Researcher: This site asks a binder to cover aromatic rings while accommodating the polar and charged groups around them. The target is the Complex 1 LYR protein domain-containing protein from Carpediemonas membranifera, possibly just one domain of it.

Target sequence: MSALSSSIESLFKRSLKAAESFKDYNFQQYFVSHVKDDFEQIRATKNEEDIKAALLQQETNAEVLERQSLINSMYTKGQNVAKH

Starting minibinder, 93 residues: NDNERVPVPEEEIEELERLFEEEIRKLKDAKDRNFLRILFEELIHALRYGNRKEQRIAIRRFIQALEMVKELNPLPGFGEPIEEALERVYDEL

Here is the predicted structure of the unmutated complex.
């Protein structure tokens, strides 16, 4: 597995884990679907500079998913702003 | 009292519905539209029948969804009219 292919799969696993961490089923399904579609497109991409650009965008997306899944769990677990 | 039922005036709900239909037309991807529509229907149900706690949670949840869809679709101003209306409703709860 090339270094670039290894980076693709590593970021995919991270992104998928973040999407699966949404406790809200509708959010989880939506983001799991988007992560899978995005990485399918990256795997079909031939130009290495295009792959690197897509991975930079997906790293940003993964950080958003990780932050937002934590926020989402606060609303889903019966935790709300009135209880905090 | 977070357990108290707070009726949201129907005219505010109807305005939210109008704003939602206008905003959803801006999204080209059916998955984005379906995601927001499911959550919007849940929001409207909470505004009609929920207690204050349920209404606050539903508002924050829907705003979160709007902001995340906006990040996936760089559409300047997307969702802002709905978000502004929902913040006003939230402040009155």
């Amino acid at each position: 597995m090339s270094a670039l292919s290894s980076s693709i799969e590593s970021l995919f696993k991270r992104s998928l884990k973040a999407a699966e961490s949404f406790k809200d089923y509708n959010f989880q399904q939506y983001f799991v679907s988007h992560v899978k579609d995005d990485f399918e497109q990256i795997r079909a991409t031939k130009n290495e500079e295009d792959i690197k650009a897509a991975l930079l965008q997906q790293e940003t997306n993964a950080e958003v998913l990780e932050r937002q899944s934590l926020i989402n769990s606060m609303y889903t677990k019966g935790q709300n702003v009135a209880k905090h | 009292n977070d357990n108290e039922r707070v009726p949201v005036p129907e005219e505010e709900i109807e305005e939210l519905e109008r704003l939602f239909e206008e905003e959803i037309r801006k999204l080209k991807d059916a998955k984005d539209r379906n995601f927001l529509r499911i959550l919007f229907e849940e929001l409207i149900h909470a505004l009609r029948y929920g207690n204050r706690k349920e209404q606050r949670i539903a508002i924050r949840r829907f705003i979160q969804a709007l902001e995340m869809v906006k990040e996936l679709n760089p559409l300047p101003g997307f969702g802002e009219p709905i978000e502004e209306a929902l913040e006003r409703v939230y402040d009155e709860l």

Modeller: The structures and binding effects are all computed, and none has been checked by experiment. Each round compares one substitution with the parent sequence, meaning the best design so far.

Researcher: Binder K31, in helix 2, hydrogen-bonds to target S33 and forms a salt bridge with D37. With K to S at position 31, would predicted binding suffer?

Modeller: No, it would hold steady, and the parent sequence stays. Serine only grazes target Y30, which suggests that lysine's polar links are dispensable.

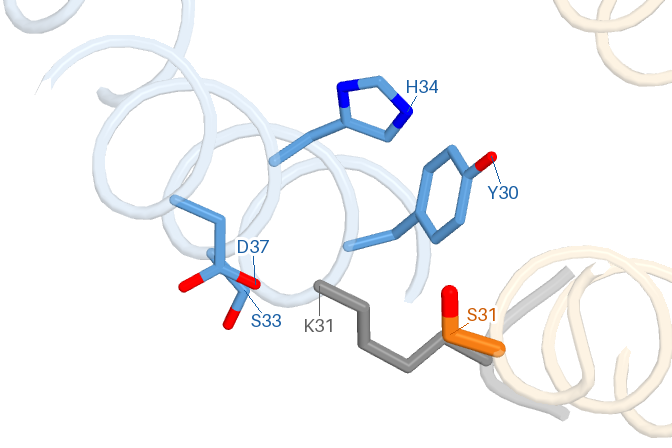
K to S at position 31 near target Y30, S33 and D37, with the old side chain gray, the new one orange and target residues blue. Dashes in these pictures mark polar contacts in a single prediction; some don't hold up in repeat predictions, and the text doesn't count them.

Researcher: How does K to I at position 31 fare, replacing the same links to target S33 and D37?

Modeller: It is predicted to fare worse. Isoleucine rests against target Y30, while binder R61 loses target F27. Since serine is tolerated, the likely problem is a branched, oily group in polar surroundings.

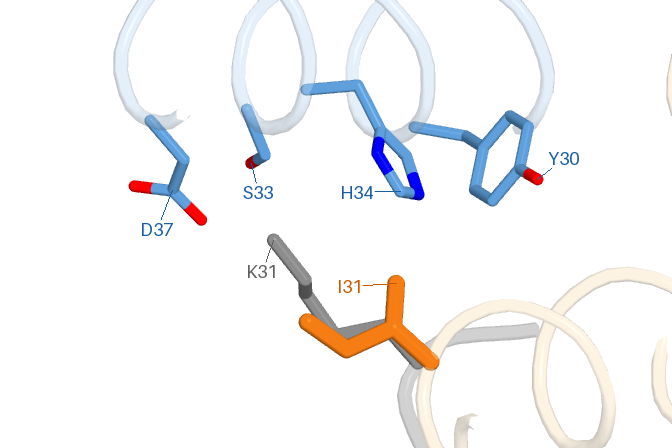
K to I at position 31, with target Y30, S33 and D37.

Researcher: Binder L39, in helix 2, lies against target F27. Is L to F at position 39 likely to strengthen binding?

Modeller: No, predicted binding is far weaker. The ring touches target N26 and F27, but binder E42 loses its hydrogen bond to N26 and binder R61 loses F27. The extra bulk may displace its neighbours.

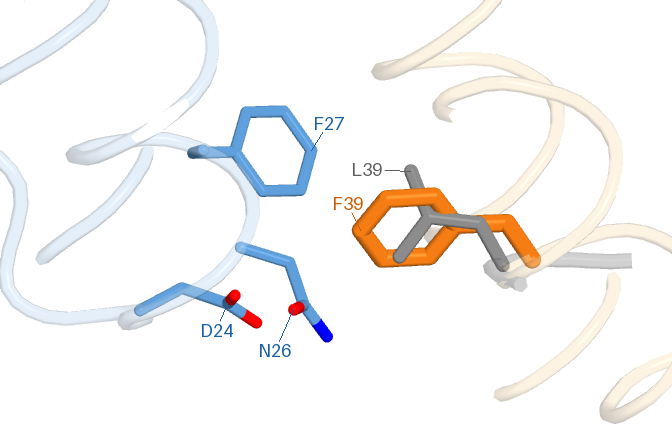
L to F at position 39, with target D24, N26 and F27.

Researcher: Binder I57, in helix 3, just brushes target Y75. Does I to R at position 57 reduce predicted binding?

Modeller: No, it holds, and the parent sequence stays. Arginine hydrogen-bonds to the backbone of target Y75 and touches Q79. Binder E42 loses its bond to target N26, perhaps cancelling the gain.

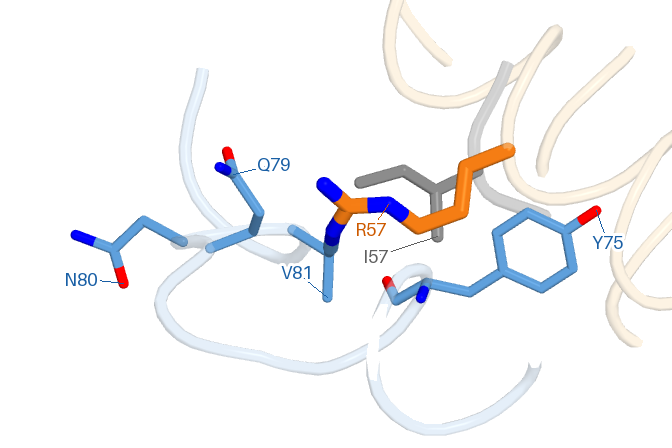
I to R at position 57, with target Y75 and Q79.

Researcher: Binder Q64, in helix 3, contacts target F27 and hydrogen-bonds to N72 and to the side chain and backbone of Q68. Does Q to L at position 64 make a stronger predicted binder?

Modeller: No, a weaker one in the model. Leucine still meets target F27 and N72, but its side chain cannot form hydrogen bonds, which probably explains the cost.

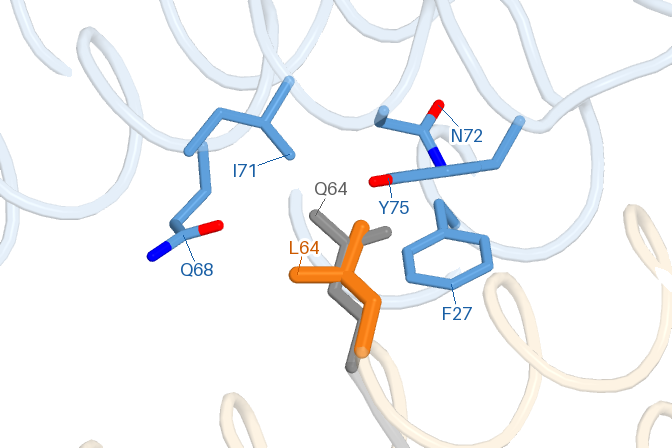
Q to L at position 64, with target F27, Q68 and N72.

Researcher: Binder M68, in helix 3, nestles among target F22, F27, F31 and Q68. With M to F at position 68, would predicted binding suffer?

Modeller: Yes, greatly. The ring keeps those partners, but binder Q64 loses its bond to the backbone of target Q68. Flexible methionine may fit this pocket in a way a rigid ring cannot.

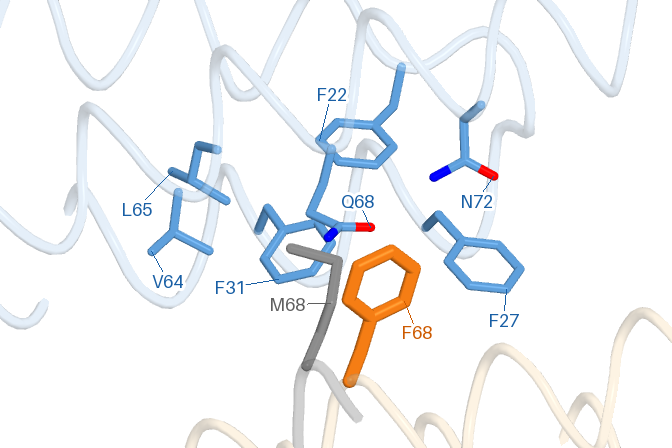
M to F at position 68, with target F22, F27, F31 and Q68.

Researcher: Binder F35, in helix 2, covers target N26, F27 and Y30. How does F to M at position 35 compare with the parent sequence?

Modeller: It fares worse in the predictions. Methionine reaches only target Y30, suggesting that a broad ring is needed to span this patch.

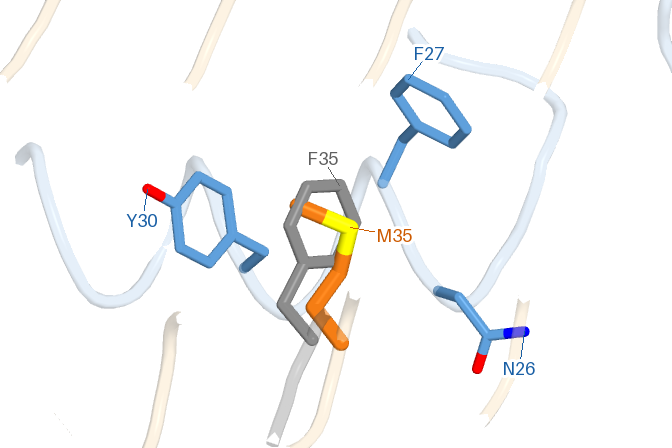
F to M at position 35, with target N26, F27 and Y30.

Researcher: Is F to Y at position 35, on that same patch, likely to strengthen binding?

Modeller: No, it is expected to weaken it. Tyrosine keeps the old partners and adds target F31, so the contacts do not explain the loss. Burying its hydroxyl may carry a cost.

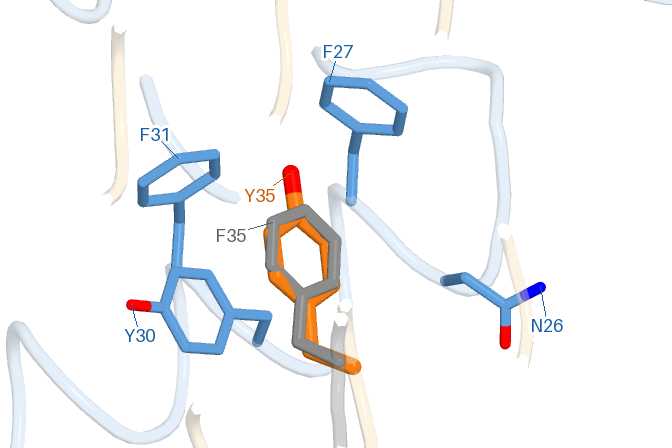
F to Y at position 35, with target N26, F27, Y30 and F31.

Researcher: Does Q to W at position 64, replacing the amide bonded to target Q68 and N72, reduce predicted binding?

Modeller: Yes, it does. Tryptophan contacts target F27, Q68 and N72 and still hydrogen-bonds to Q68, but the bonds to N72 and the Q68 backbone disappear. More surface apparently cannot replace them.

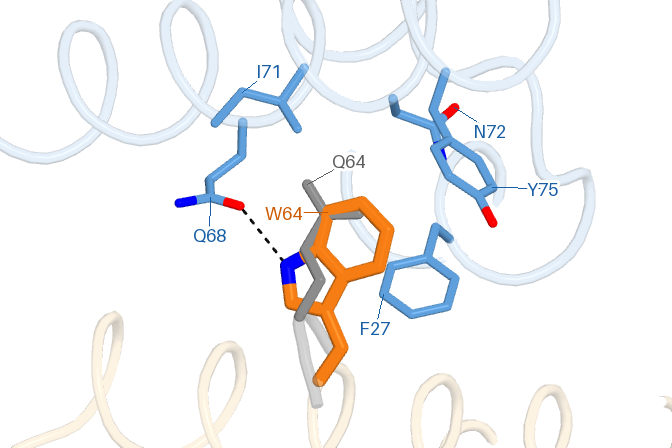
Q to W at position 64, with target F27, Q68 and N72.

Researcher: Binder E42, in helix 2, hydrogen-bonds to target N26. Is the variant with E to T at position 42 a stronger predicted binder?

Modeller: No, it is modelled as weaker. Threonine makes no lasting contact with the target, probably because it is too short to reach.

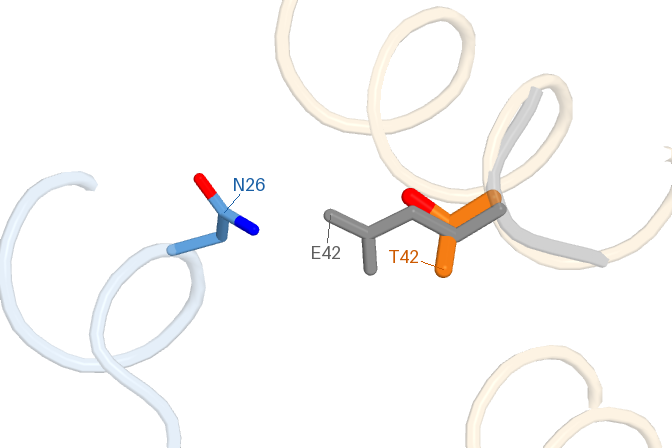
E to T at position 42, with target N26.

Researcher: If F to I at position 35 replaced the ring over target N26, F27 and Y30, would predicted binding suffer?

Modeller: Yes, severely. Isoleucine keeps target F27 and Y30 but loses N26, and binder R61 and M68 both lose target F27. Its branched shape may disturb the surrounding packing.

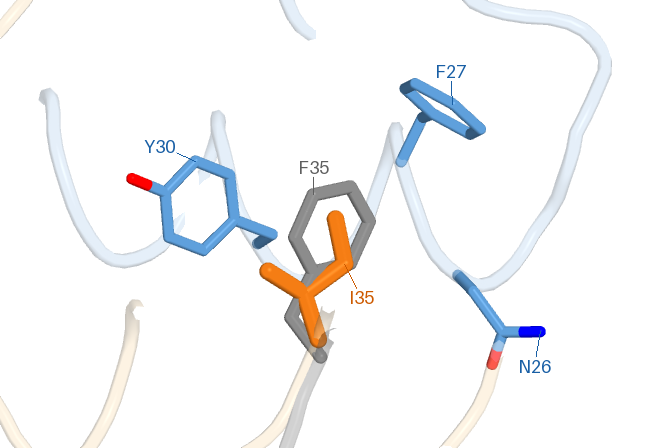
F to I at position 35, with target N26, F27 and Y30.

Researcher: Binder R61, in helix 3, forms a salt bridge with target D24 and leans on F27. How does R to K at position 61 fare?

Modeller: It is predicted to fare better, and becomes the parent sequence. Lysine keeps both interactions and adds target Y75. Its slimmer tip may fit better beside the rings, outweighing a new close approach between negatively charged binder E42 and target D24.

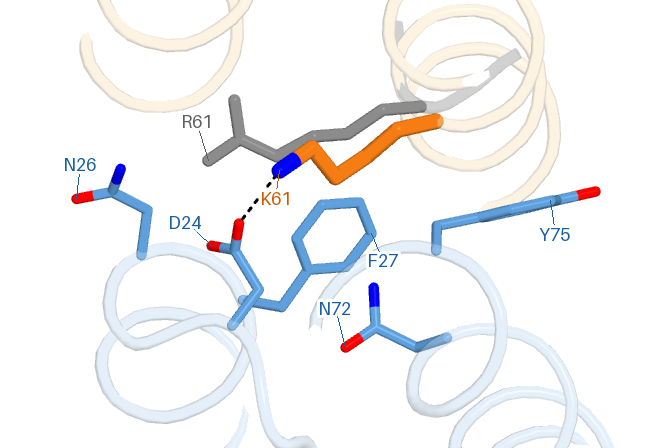
R to K at position 61, with target D24, F27 and Y75.

Researcher: Binder N3 sits in a loop, without persistent target contact. Is N to F at position 3 likely to strengthen binding?

Modeller: No, the prediction is neutral, so it is not kept. Phenylalanine also fails to engage the target, presumably being too distant.

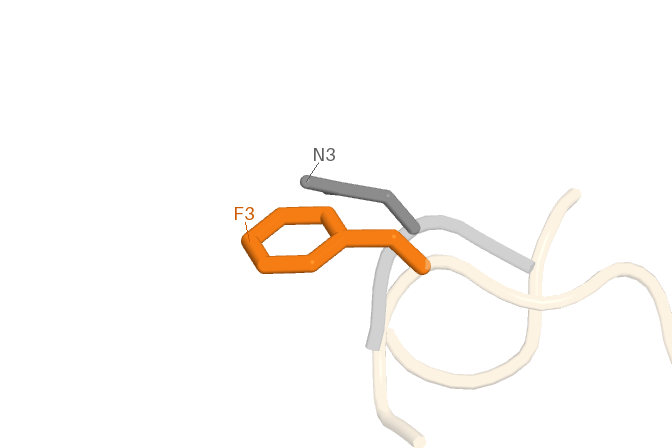
N to F at position 3, with no target residue close enough to draw.

Researcher: Binder Q64 now touches target Y75 as well as F27, Q68 and N72. Does Q to T at position 64 reduce predicted binding?

Modeller: Yes, sharply. Threonine retains only target F27, and binder I57 and K61 lose target Y75. Although polar, it seems too short to make glutamine's hydrogen bonds.

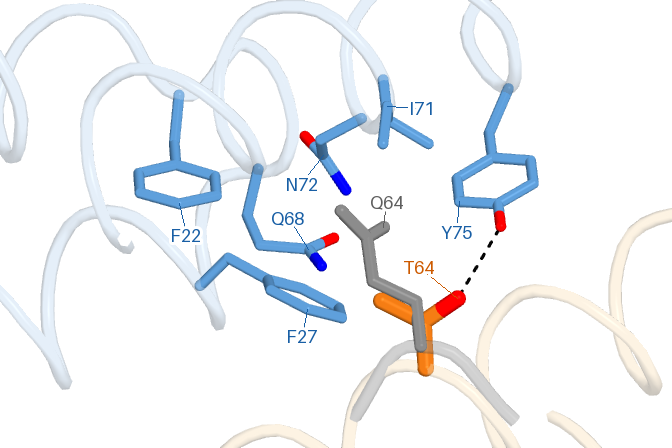
Q to T at position 64, with target F27, Q68, N72 and Y75.

Researcher: Binder N73, in helix 3, has no regular partner on the target. Does N to L at position 73 give a stronger predicted binder?

Modeller: Yes, stronger in the model, and it joins K61 in the parent sequence. Leucine only skims target H34, but binder K31, F35 and L72 gain contacts with target Y30, F31 and V64, respectively. The benefit may be indirect, through the way the helices settle.

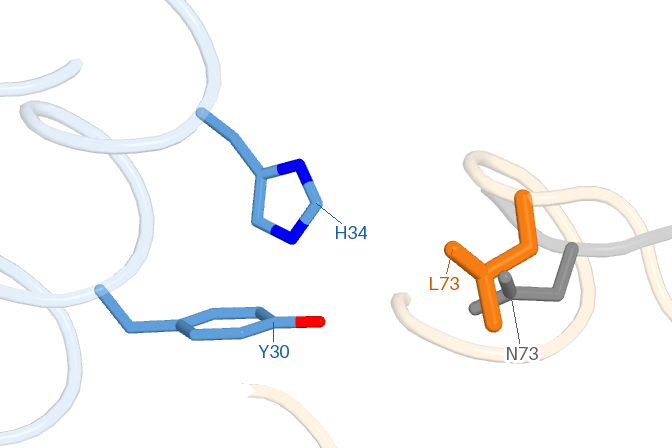
N to L at position 73, with target Y30 and H34.

Researcher: Binder Q64 still bonds to target Q68 and N72. With Q to K at position 64, would predicted binding suffer?

Modeller: Yes, by a wide margin. Lysine lies against target F27 and Y75 but makes none of those bonds. Length alone seems insufficient without an amide that both donates and accepts hydrogen bonds.

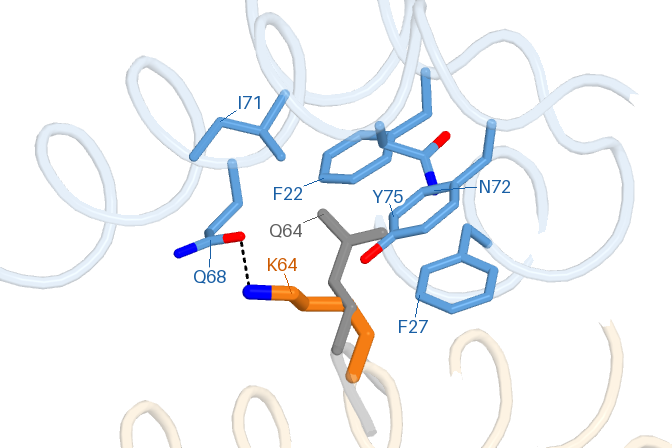
Q to K at position 64, with target F27, Q68, N72 and Y75.

Researcher: Binder K31 now touches target Y30 and H34, alongside its links to S33 and D37. Does K to Q at position 31 reduce predicted binding?

Modeller: No, it holds, and the parent sequence stays. Glutamine keeps only target Y30, again suggesting that a polar residue suffices without the salt bridge.

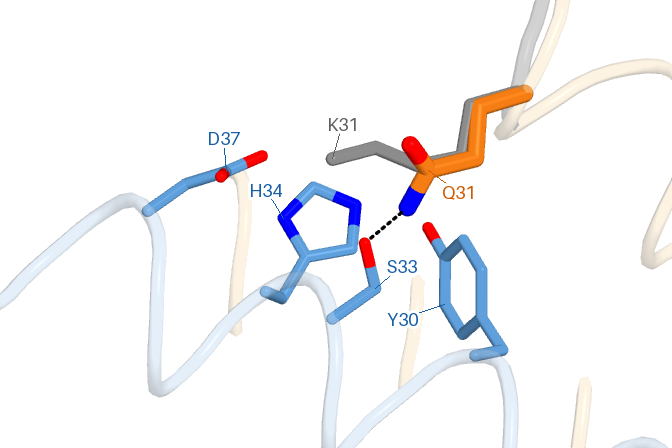
K to Q at position 31, with target Y30, S33, H34 and D37.

Researcher: Which design is best overall?

Modeller: The one carrying R to K at position 61 and N to L at position 73. It is predicted to bind far better than the starting design, and its interface is modelled with confidence.

Final sequence: NDNERVPVPEEEIEELERLFEEEIRKLKDAKDRNFLRILFEELIHALRYGNRKEQRIAIRKFIQALEMVKELLPLPGFGEPIEEALERVYDEL

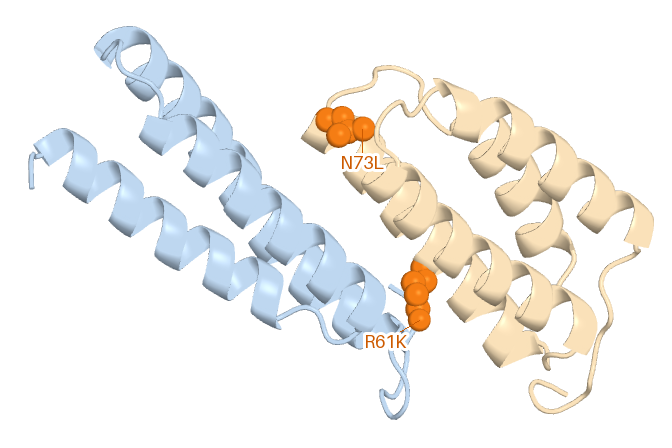
The final complex, with the target pale blue, the binder pale orange and side chains that differ from the start as orange spheres.

Researcher: What does this target want from a binder?

Modeller: The predictions favor a close fit around target F27 and its aromatic neighbours, using phenylalanine at binder position 35, leucine at 39 and flexible methionine at 68. For polar contacts, they favor glutamine at 64 for target Q68 and N72, glutamate at 42 for target N26, and lysine at 61 for target D24. Leucine is preferred to asparagine at binder position 73, while position 31 accepts lysine, serine or glutamine.

They argue against phenylalanine at 39 or 68, isoleucine at 31, shortening the side chain at 42, and replacing the plain ring at 35 or the amide at 64.